Side-chain replacements in a nanobody against a peroxiredoxin

The binder covers a patch of a peroxiredoxin family protein where two helical stretches lie beside strands and loops, mixing nonpolar side chains with charged ones. All structures here are computed, and every binding verdict is a prediction drawn from a modeled interface, with nothing measured.

Target: MEKKKKRMAIIASKGTLDMAYPPLILASTAAAMDAEVAIFFTLYGVDIVNKKKNHSLKVAPIANPAMPSPVPFPNILGVLPGMTSLATMMMNGMVKKINWPSIPELLNLCTEAGVRMIACTPTLEMTGVSKDDLVEGVEVAGAAEFLDFAFDADISLFV

Starting nanobody: QVQLQESGGGLVQTGGSLRLSCKASGRTFSKLAMAWSRQAPGKQREFVASIFSNGRYTYYSGSVKGRFTVSRDNAKETVYLQMNDLKPEDSAVYYCAAKDVTKPSGYFREYQYWGRGTQVTVSS

Folding the sequences together gives this model.
């Protein structure tokens, strides 16, 4: 009966809206296809599982010079007031157009699929985020706990 | 406890279609994520398709993508597998599986409940 399940290990290190999607999409998809998946949220990636922030993640327009635009414009214009909000609004529009779930909804899908979600302990200490600020079911642990899982992974991704 | 009963299997010619049904009982259906697996003689059981408890998200193995469609009807407490353009390599016993998304099973949830299976045979 049992073929050994594939195992996917993901490090999510970035908390911008655009960078929050890949780890959650891949994790929820792989787990729905009967794989074992763990995500290690470290540094800015902890914002993805922070209940106070994950509804309002932002896009950083100046960091992505390939941002789609009807006309070319200098990347330095991304520092102008309101450009982060505009870029975030554009990203949310694109996500809605392709009918992708919101970040909180993807987290619920990951939980339903049994994805192990680990928030990096040193990051929580550095930022003052408490375990109570985290989405329910998120484990607080260090790199050793994640690496126990990751050493046997068939797929390892750093995002 | 959840009990699963598959139906709709049978003999069909290559290129034909079948619709499998799996009726779930014993728990609120809306709390179940559902999947179909199949096992051909002498082979290991393989994933075919899955559908989340909310019914919005479906996943397929590469071998059936584009030909099979999984769906659910919460009012009838039933999950379906529509199989089109059947090929001889699709011949197998098809199993319905469920996992209770509310059970505290920890990480890496396995499908806890399995049906007895229904035979699908595709003749050339």
């Amino acid at each position: 009966m049992e073929k050994k399940k594939k195992r996917m290990a993901i490090i999510a290190s970035k908390g911008t809206l655009d960078m929050a999607y890949p780890p959650l999409i891949l994790a929820s998809t792989a787990a729905a296809m009967d794989a074992e998946v763990a995500i290690f949220f470290t540094l800015y990636g902890v914002d993805i599982v922070n209940k106070k922030k994950n509804h309002s993640l932002k896009v950083a327009p100046i960091a992505n010079p390939a941002m789609p635009s009807p006309v070319p414009f200098p990347n330095i214009l991304g520092v102008l007031p309101g450009m982060t909000s505009l870029a975030t609004m554009m990203m949310n529009g694109m996500v809605k157009k392709i009918n992708w779930p919101s970040i909180p909804e993807l987290l619920n899908l990951c939980t339903e699929a049994g994805v192990r979600m680990i928030a990096c302990t040193p990051t929580l200490e550095m930022t003052g985020v408490s375990k109570d600020d985290l989405v329910e079911g998120v484990e607080v642990a260090g790199a050793a706990e994640f690496l126990d899982f990751a050493f046997d992974a068939d797929i390892s991704l750093f995002v | 406890q959840v009990q699963l009963q598959e139906s709709g299997g049978g003999l069909v010619q290559t290129g034909g279609s079948l619709r499998l049904s799996c009726k779930a009982s014993g728990r609120t259906f809306s709390k179940l994520a559902m999947a179909w697996s199949r096992q051909a003689p002498g082979k290991q059981r393989e994933f075919v398709a899955s559908i989340f408890s909310n019914g919005r998200y479906t996943y397929y193995s590469g071998s059936v993508k584009g030909r099979f469609t999984v769906s659910r009807d919460n009012a009838k407490e039933t999950v379906y597998l529509q199989m089109n353009d059947l090929k001889p390599e699709d011949s197998a016993v098809y199993y319905c599986a469920a996992k209770d998304v509310t059970k505290p099973s920890g990480y890496f949830r396995e499908y806890q409940y399995w049906g007895r299976g229904t035979q699908v045979t595709v003749s050339s």

Numbering is sequential along each chain, without an antibody scheme. Every replacement is in the binder, and each variant is made from and compared with the current lead, initially the starting design.

1. In CDR2, F52 rests against target A32, L109 and E112, and Y59 against target T29 and A32. R109 in CDR3 touches target G114. Is F52->W + Y59->F + R109->M predicted to bind better or worse? Prediction: much worse. No reliable pose emerges. Tryptophan may be too bulky here, but the three effects cannot be separated.

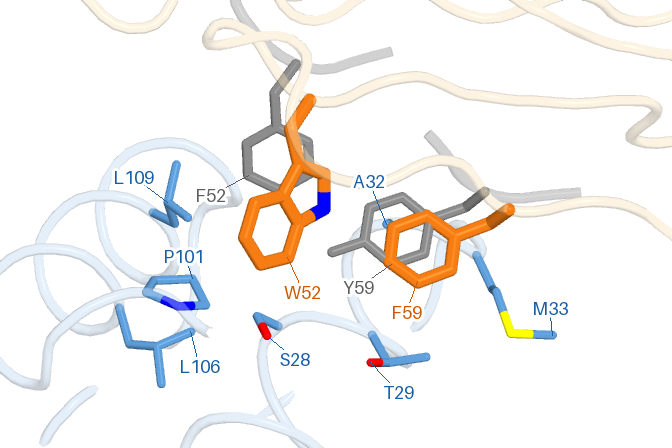
F52->W and Y59->F near target T29, A32 and L109, with old side chains gray, new ones orange and target residues blue. Here and below, any dashes link polar atoms that lie close in one sampled model; the text goes by what most predictions agree on, which may be fewer bonds.

2. In CDR2, S53 hydrogen-bonds to target E112 through both backbone and side chain, N54 grazes target L109, and Y57 touches target P101 and L109 while hydrogen-bonding to E105. Would you expect S53->N + N54->V + Y57->F to loosen the hold? Prediction: yes, greatly. The complex is too uncertain to inspect. Asparagine may not reproduce serine's short hydrogen bond.

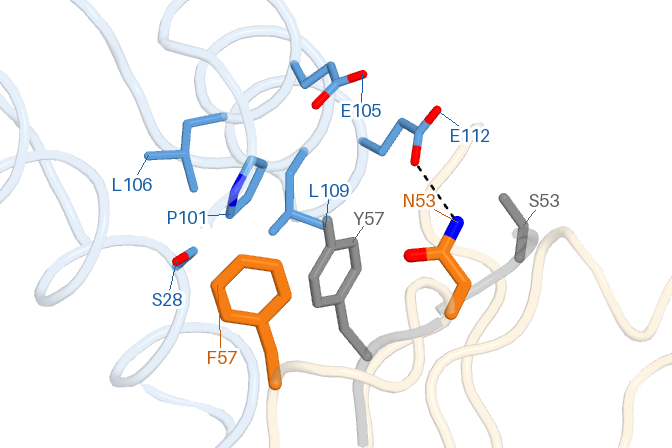
Y57->F and S53->N near target P101, E105, L109 and E112.

3. In CDR3, Y107 lies against target R116 and hydrogen-bonds to E139. F108 touches target E36, V37, R116 and F149, with a backbone bond to G114. Is F52->L + Y107->L + F108->Y, which also alters the contact with target L109, likely to be stickier? Prediction: no, less sticky. Placement is uncertain, so the cause is unclear, although leucine cannot supply tyrosine's hydrogen bond.

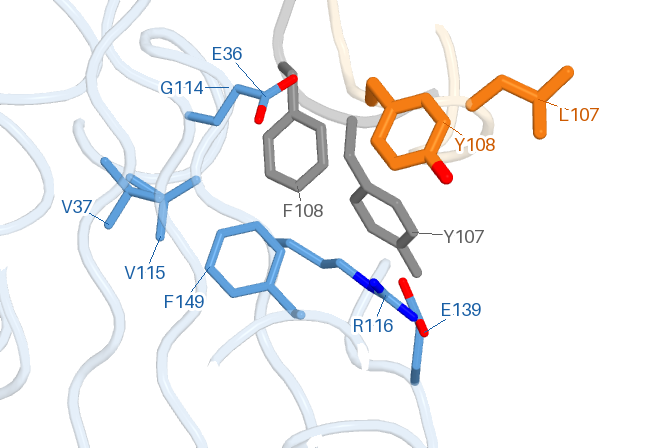
F108->Y and Y107->L near target E36, R116, E139 and F149.

4. S53, Y59 and Y107 meet target E112, A32 and E139, respectively. Does modeled binding rise or fall with S53->R + Y59->Q + Y107->F? Prediction: it falls steeply, with no dependable pose. Arginine could complement a glutamate but may be too long for serine's place, and the variant also gives up a ring and tyrosine hydroxyls.

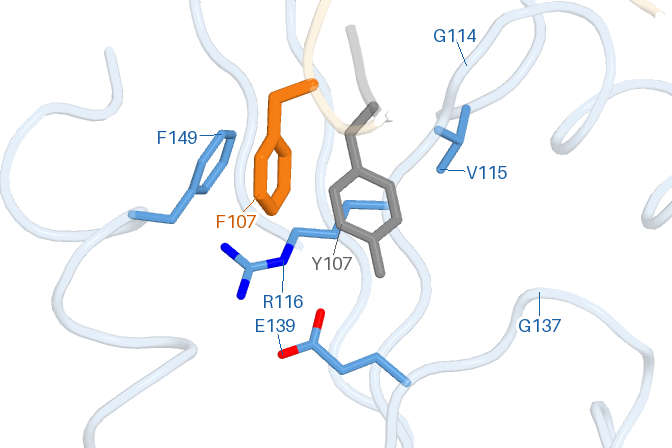
An overlay showing Y107->F near target R116 and E139.

5. S53 makes two hydrogen bonds to target E112. Would you expect S53->P alone to loosen the hold? Prediction: yes, severely. No credible complex results. Proline has neither a hydroxyl nor a backbone NH to offer the carboxylate, so both bonds are probably lost, and it may also distort the loop.

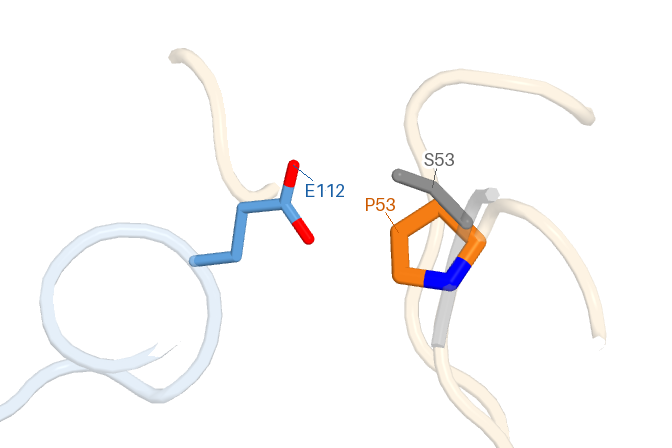
S53->P beside target E112.

6. F52 and Y59 flank target A32, while R56 in CDR2 forms a salt bridge with target E105. Is F52->I + R56->E + Y59->F likely to be stickier? Prediction: no, far less sticky. The pose is unresolved. Turning an attractive charge pair into a repulsive one is a plausible contributor.

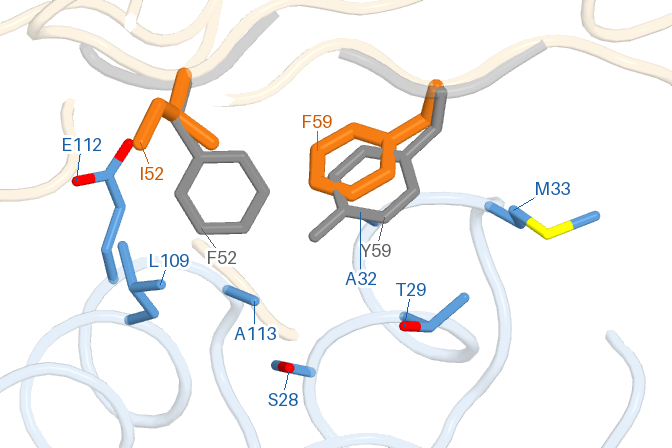
An overlay showing F52->I and Y59->F near target T29, A32 and L109.

7. A33 in CDR1 only brushes target E112. Is A33->V predicted to bind better or worse? Prediction: worse. There is no trustworthy pose to explain why. Valine branches right beside the backbone, a shape that may sit awkwardly here.

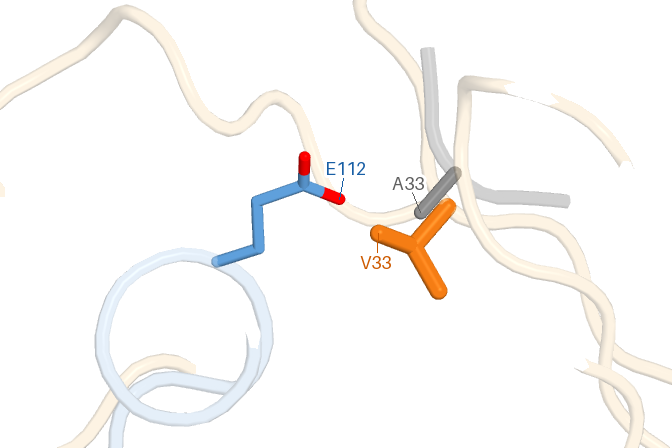
A33->V beside target E112.

8. In CDR3, V101 touches target E112, F108 lies by target R116 and F149, and E110 skims target K5. Would you expect V101->P + F108->Y + E110->Y to loosen the hold? Prediction: no, it is about unchanged, and the lead stays. P101 of the binder still touches target E112, and Y110 reaches target A113. Y108 hydrogen-bonds to target R116 but loses the links to V37 and G114, so gains and losses may cancel.

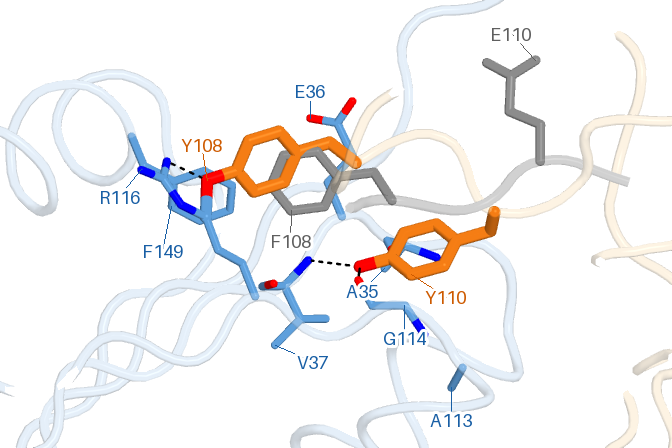
F108->Y and E110->Y near target E36, A113, R116 and F149.

9. R56 pairs with target E105. Is R56->Y alone likely to make the binder stickier? Prediction: no, less sticky. The binder finds no convincing position. A neutral tyrosine cannot form the salt bridge, which suggests that the charge helps this lead.

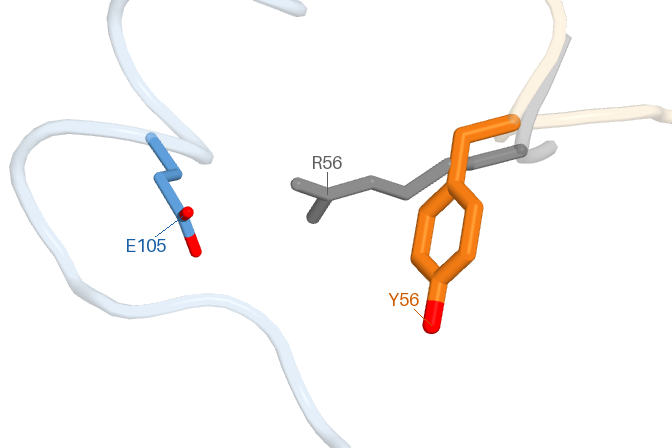
R56->Y beside target E105.

10. F108 sits among target E36, V37, R116 and F149. Does F108->Y alone improve or reduce modeled binding? Prediction: neither, it is about the same, and is not kept. Y108 only grazes target E36 and G114, and binder Y107 loses its bond to target E139. Binder A33, F47 and K99 gain contacts with target E112, D34 and A113, respectively, perhaps compensating. The original packing at 108 appears dispensable.

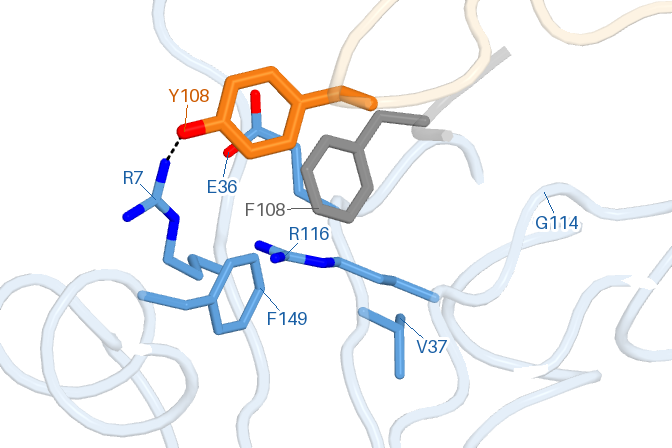
F108->Y near target E36, V37, R116 and F149.

11. Y57 covers target P101 and L109, Y59 covers target T29 and A32, and Y107 lies against target R116. Would you expect Y57->F + Y59->N + Y107->D to loosen the hold? Prediction: yes, sharply. No firm pose is found. Losing two rings may cost packing, and aspartate could repel target E139.

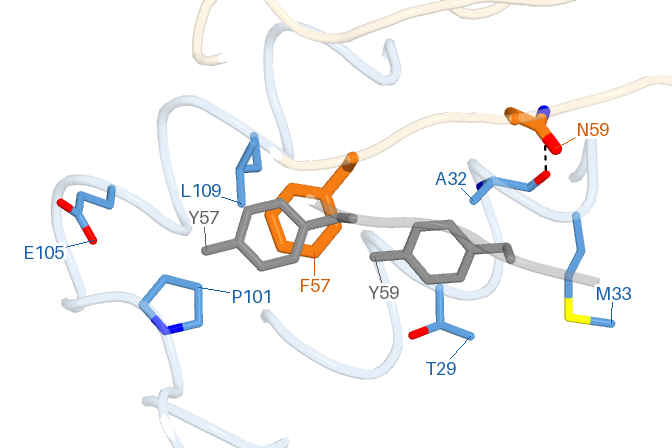
Y57->F and Y59->N near target T29, A32, P101 and L109.

12. F52 and Y57 share target L109, Y57 also bonds to target E105, and F108 lies by target R116 and F149. Is F52->M + Y57->F + F108->H likely to be stickier? Prediction: yes, much stickier, and all three pass into the new lead. M52 touches target L109 and E112, while F57 keeps target P101 and L109 without the E105 bond. H108 moves to target E112 and hydrogen-bonds to the backbone of T111. Binder Y107 leaves target R116 and E139, and binder R56 bonds to the backbone of target N99. A closer fit around the helix may explain the gain, though no single replacement can yet be credited.

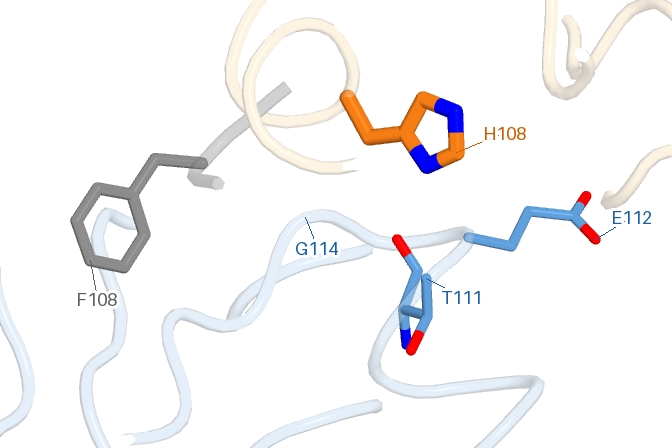
An overlay showing F108->H near target T111, E112 and G114.

13. F57 covers target P101 and L109, and Y59 covers target T29 and A32. R109 now forms a salt bridge with target E139 and a backbone bond to K5, while touching G114 and the like-charged R116. Is F57->M + Y59->G + R109->K predicted to bind better or worse? Prediction: worse. M57 shifts to target S28 and A32, G59 scarcely reaches the surface, and K109 has no stable partner. Binder H108 loses its bond to target T111. New framework contacts with target E2 and K3 apparently cannot make up for these losses.

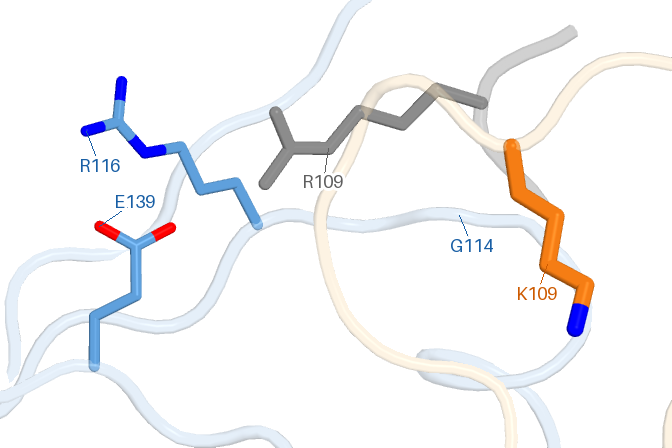
R109->K near target G114, R116 and E139.

14. M52 touches target L109 and E112. Would you expect M52->F, restoring the starting residue, to loosen the hold? Prediction: yes, it loosens. Yet the ring keeps both contacts and adds target A32 and A113, so touching more residues is no guarantee of a better design. This isolates a benefit of methionine, whose flexible chain may fit the helix more comfortably.

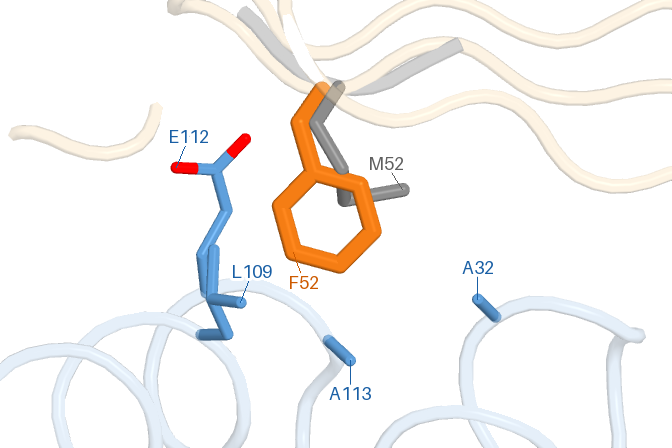
M52->F near target A32, L109, E112 and A113.

15. A33 now rests against target E112. Is A33->F likely to make the binder stickier? Prediction: yes, stickier, and it becomes the current lead. F33 touches both target A32 and E112, although binder K99 loses a hydrogen bond to the backbone of target E112. The ring may span a gap between the helices that the shorter, branched valine could not, though valine was tried in an earlier lead.

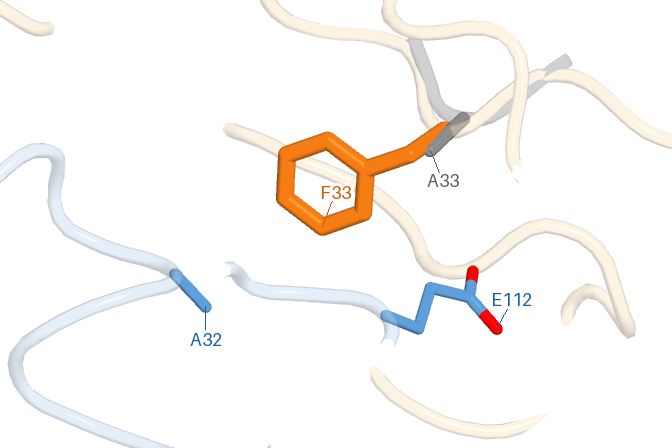
A33->F near target A32 and E112.

16. M52 and F57 meet at target L109, and S105 in CDR3 brushes target T111 and G137. Does modeled binding rise or fall with M52->K + F57->Y + S105->E? Prediction: it falls a long way, leaving no reliable pose. Burying lysine's charge against a leucine may be costly, but the other replacements could contribute.

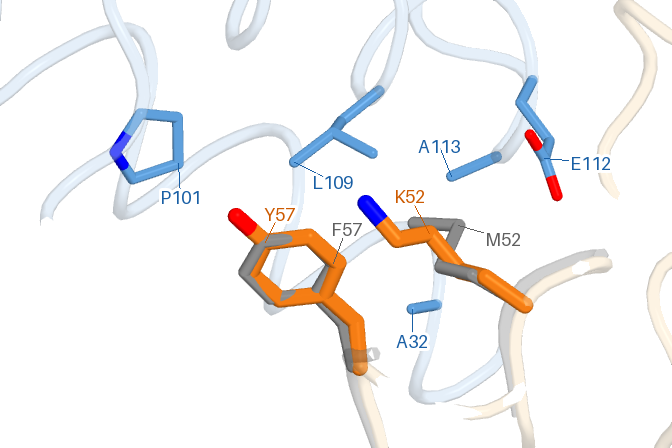
An overlay showing M52->K and F57->Y near target P101, L109 and E112.

17. S53 and V101 both contact target E112, and R109 pairs with target E139. Would you expect S53->N + V101->F + R109->K to loosen the hold? Prediction: yes, greatly. The pose is again uncertain. Larger residues may crowd target E112, and lysine may lack arginine's reach.

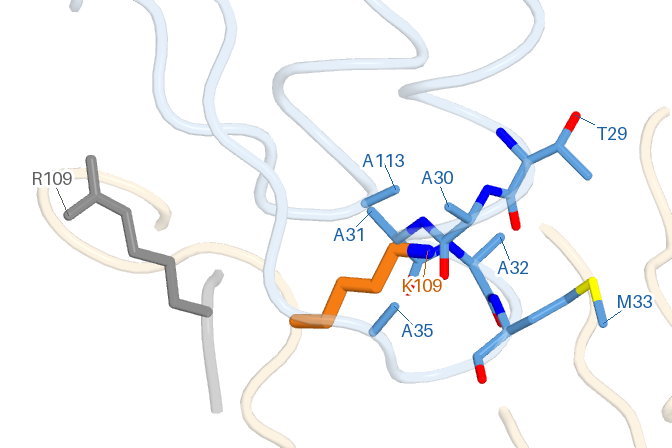
An overlay showing R109->K near target A32, M33 and A113.

The best design is variant 15, carrying A33->F + F52->M + Y57->F + F108->H. It is predicted to bind far better than the start, with a confidently modeled interface.

Final nanobody: QVQLQESGGGLVQTGGSLRLSCKASGRTFSKLFMAWSRQAPGKQREFVASIMSNGRFTYYSGSVKGRFTVSRDNAKETVYLQMNDLKPEDSAVYYCAAKDVTKPSGYHREYQYWGRGTQVTVSS

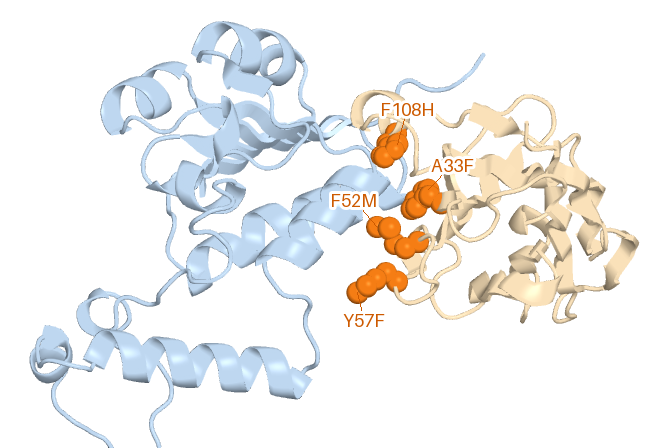
The final complex, with the target pale blue, the binder pale orange and side chains that differ from the start as orange spheres.

The predictions favor a binder that surrounds target E112 and covers the nonpolar surface at target A32 and L109. On the binder, they favor a small hydrogen-bonding S53, a flexible nonpolar M52 and an aromatic F33, each supported by a single replacement. The favored design also has rings at binder 57 and 59 over target P101 and T29, H108 bonded to the backbone of target T111, and R109 paired with target E139, though their value is inferred from combined changes. Framework F47 covers target A32, M33 and D34.

The predictions argue against proline at binder 53, valine at 33, phenylalanine at 52 once the other replacements are in place, and tyrosine at 56 in the starting design. Larger residues at 53, lysine at 52 or 109, and loss of the ring at 59 also look unfavorable, but appear only alongside other replacements.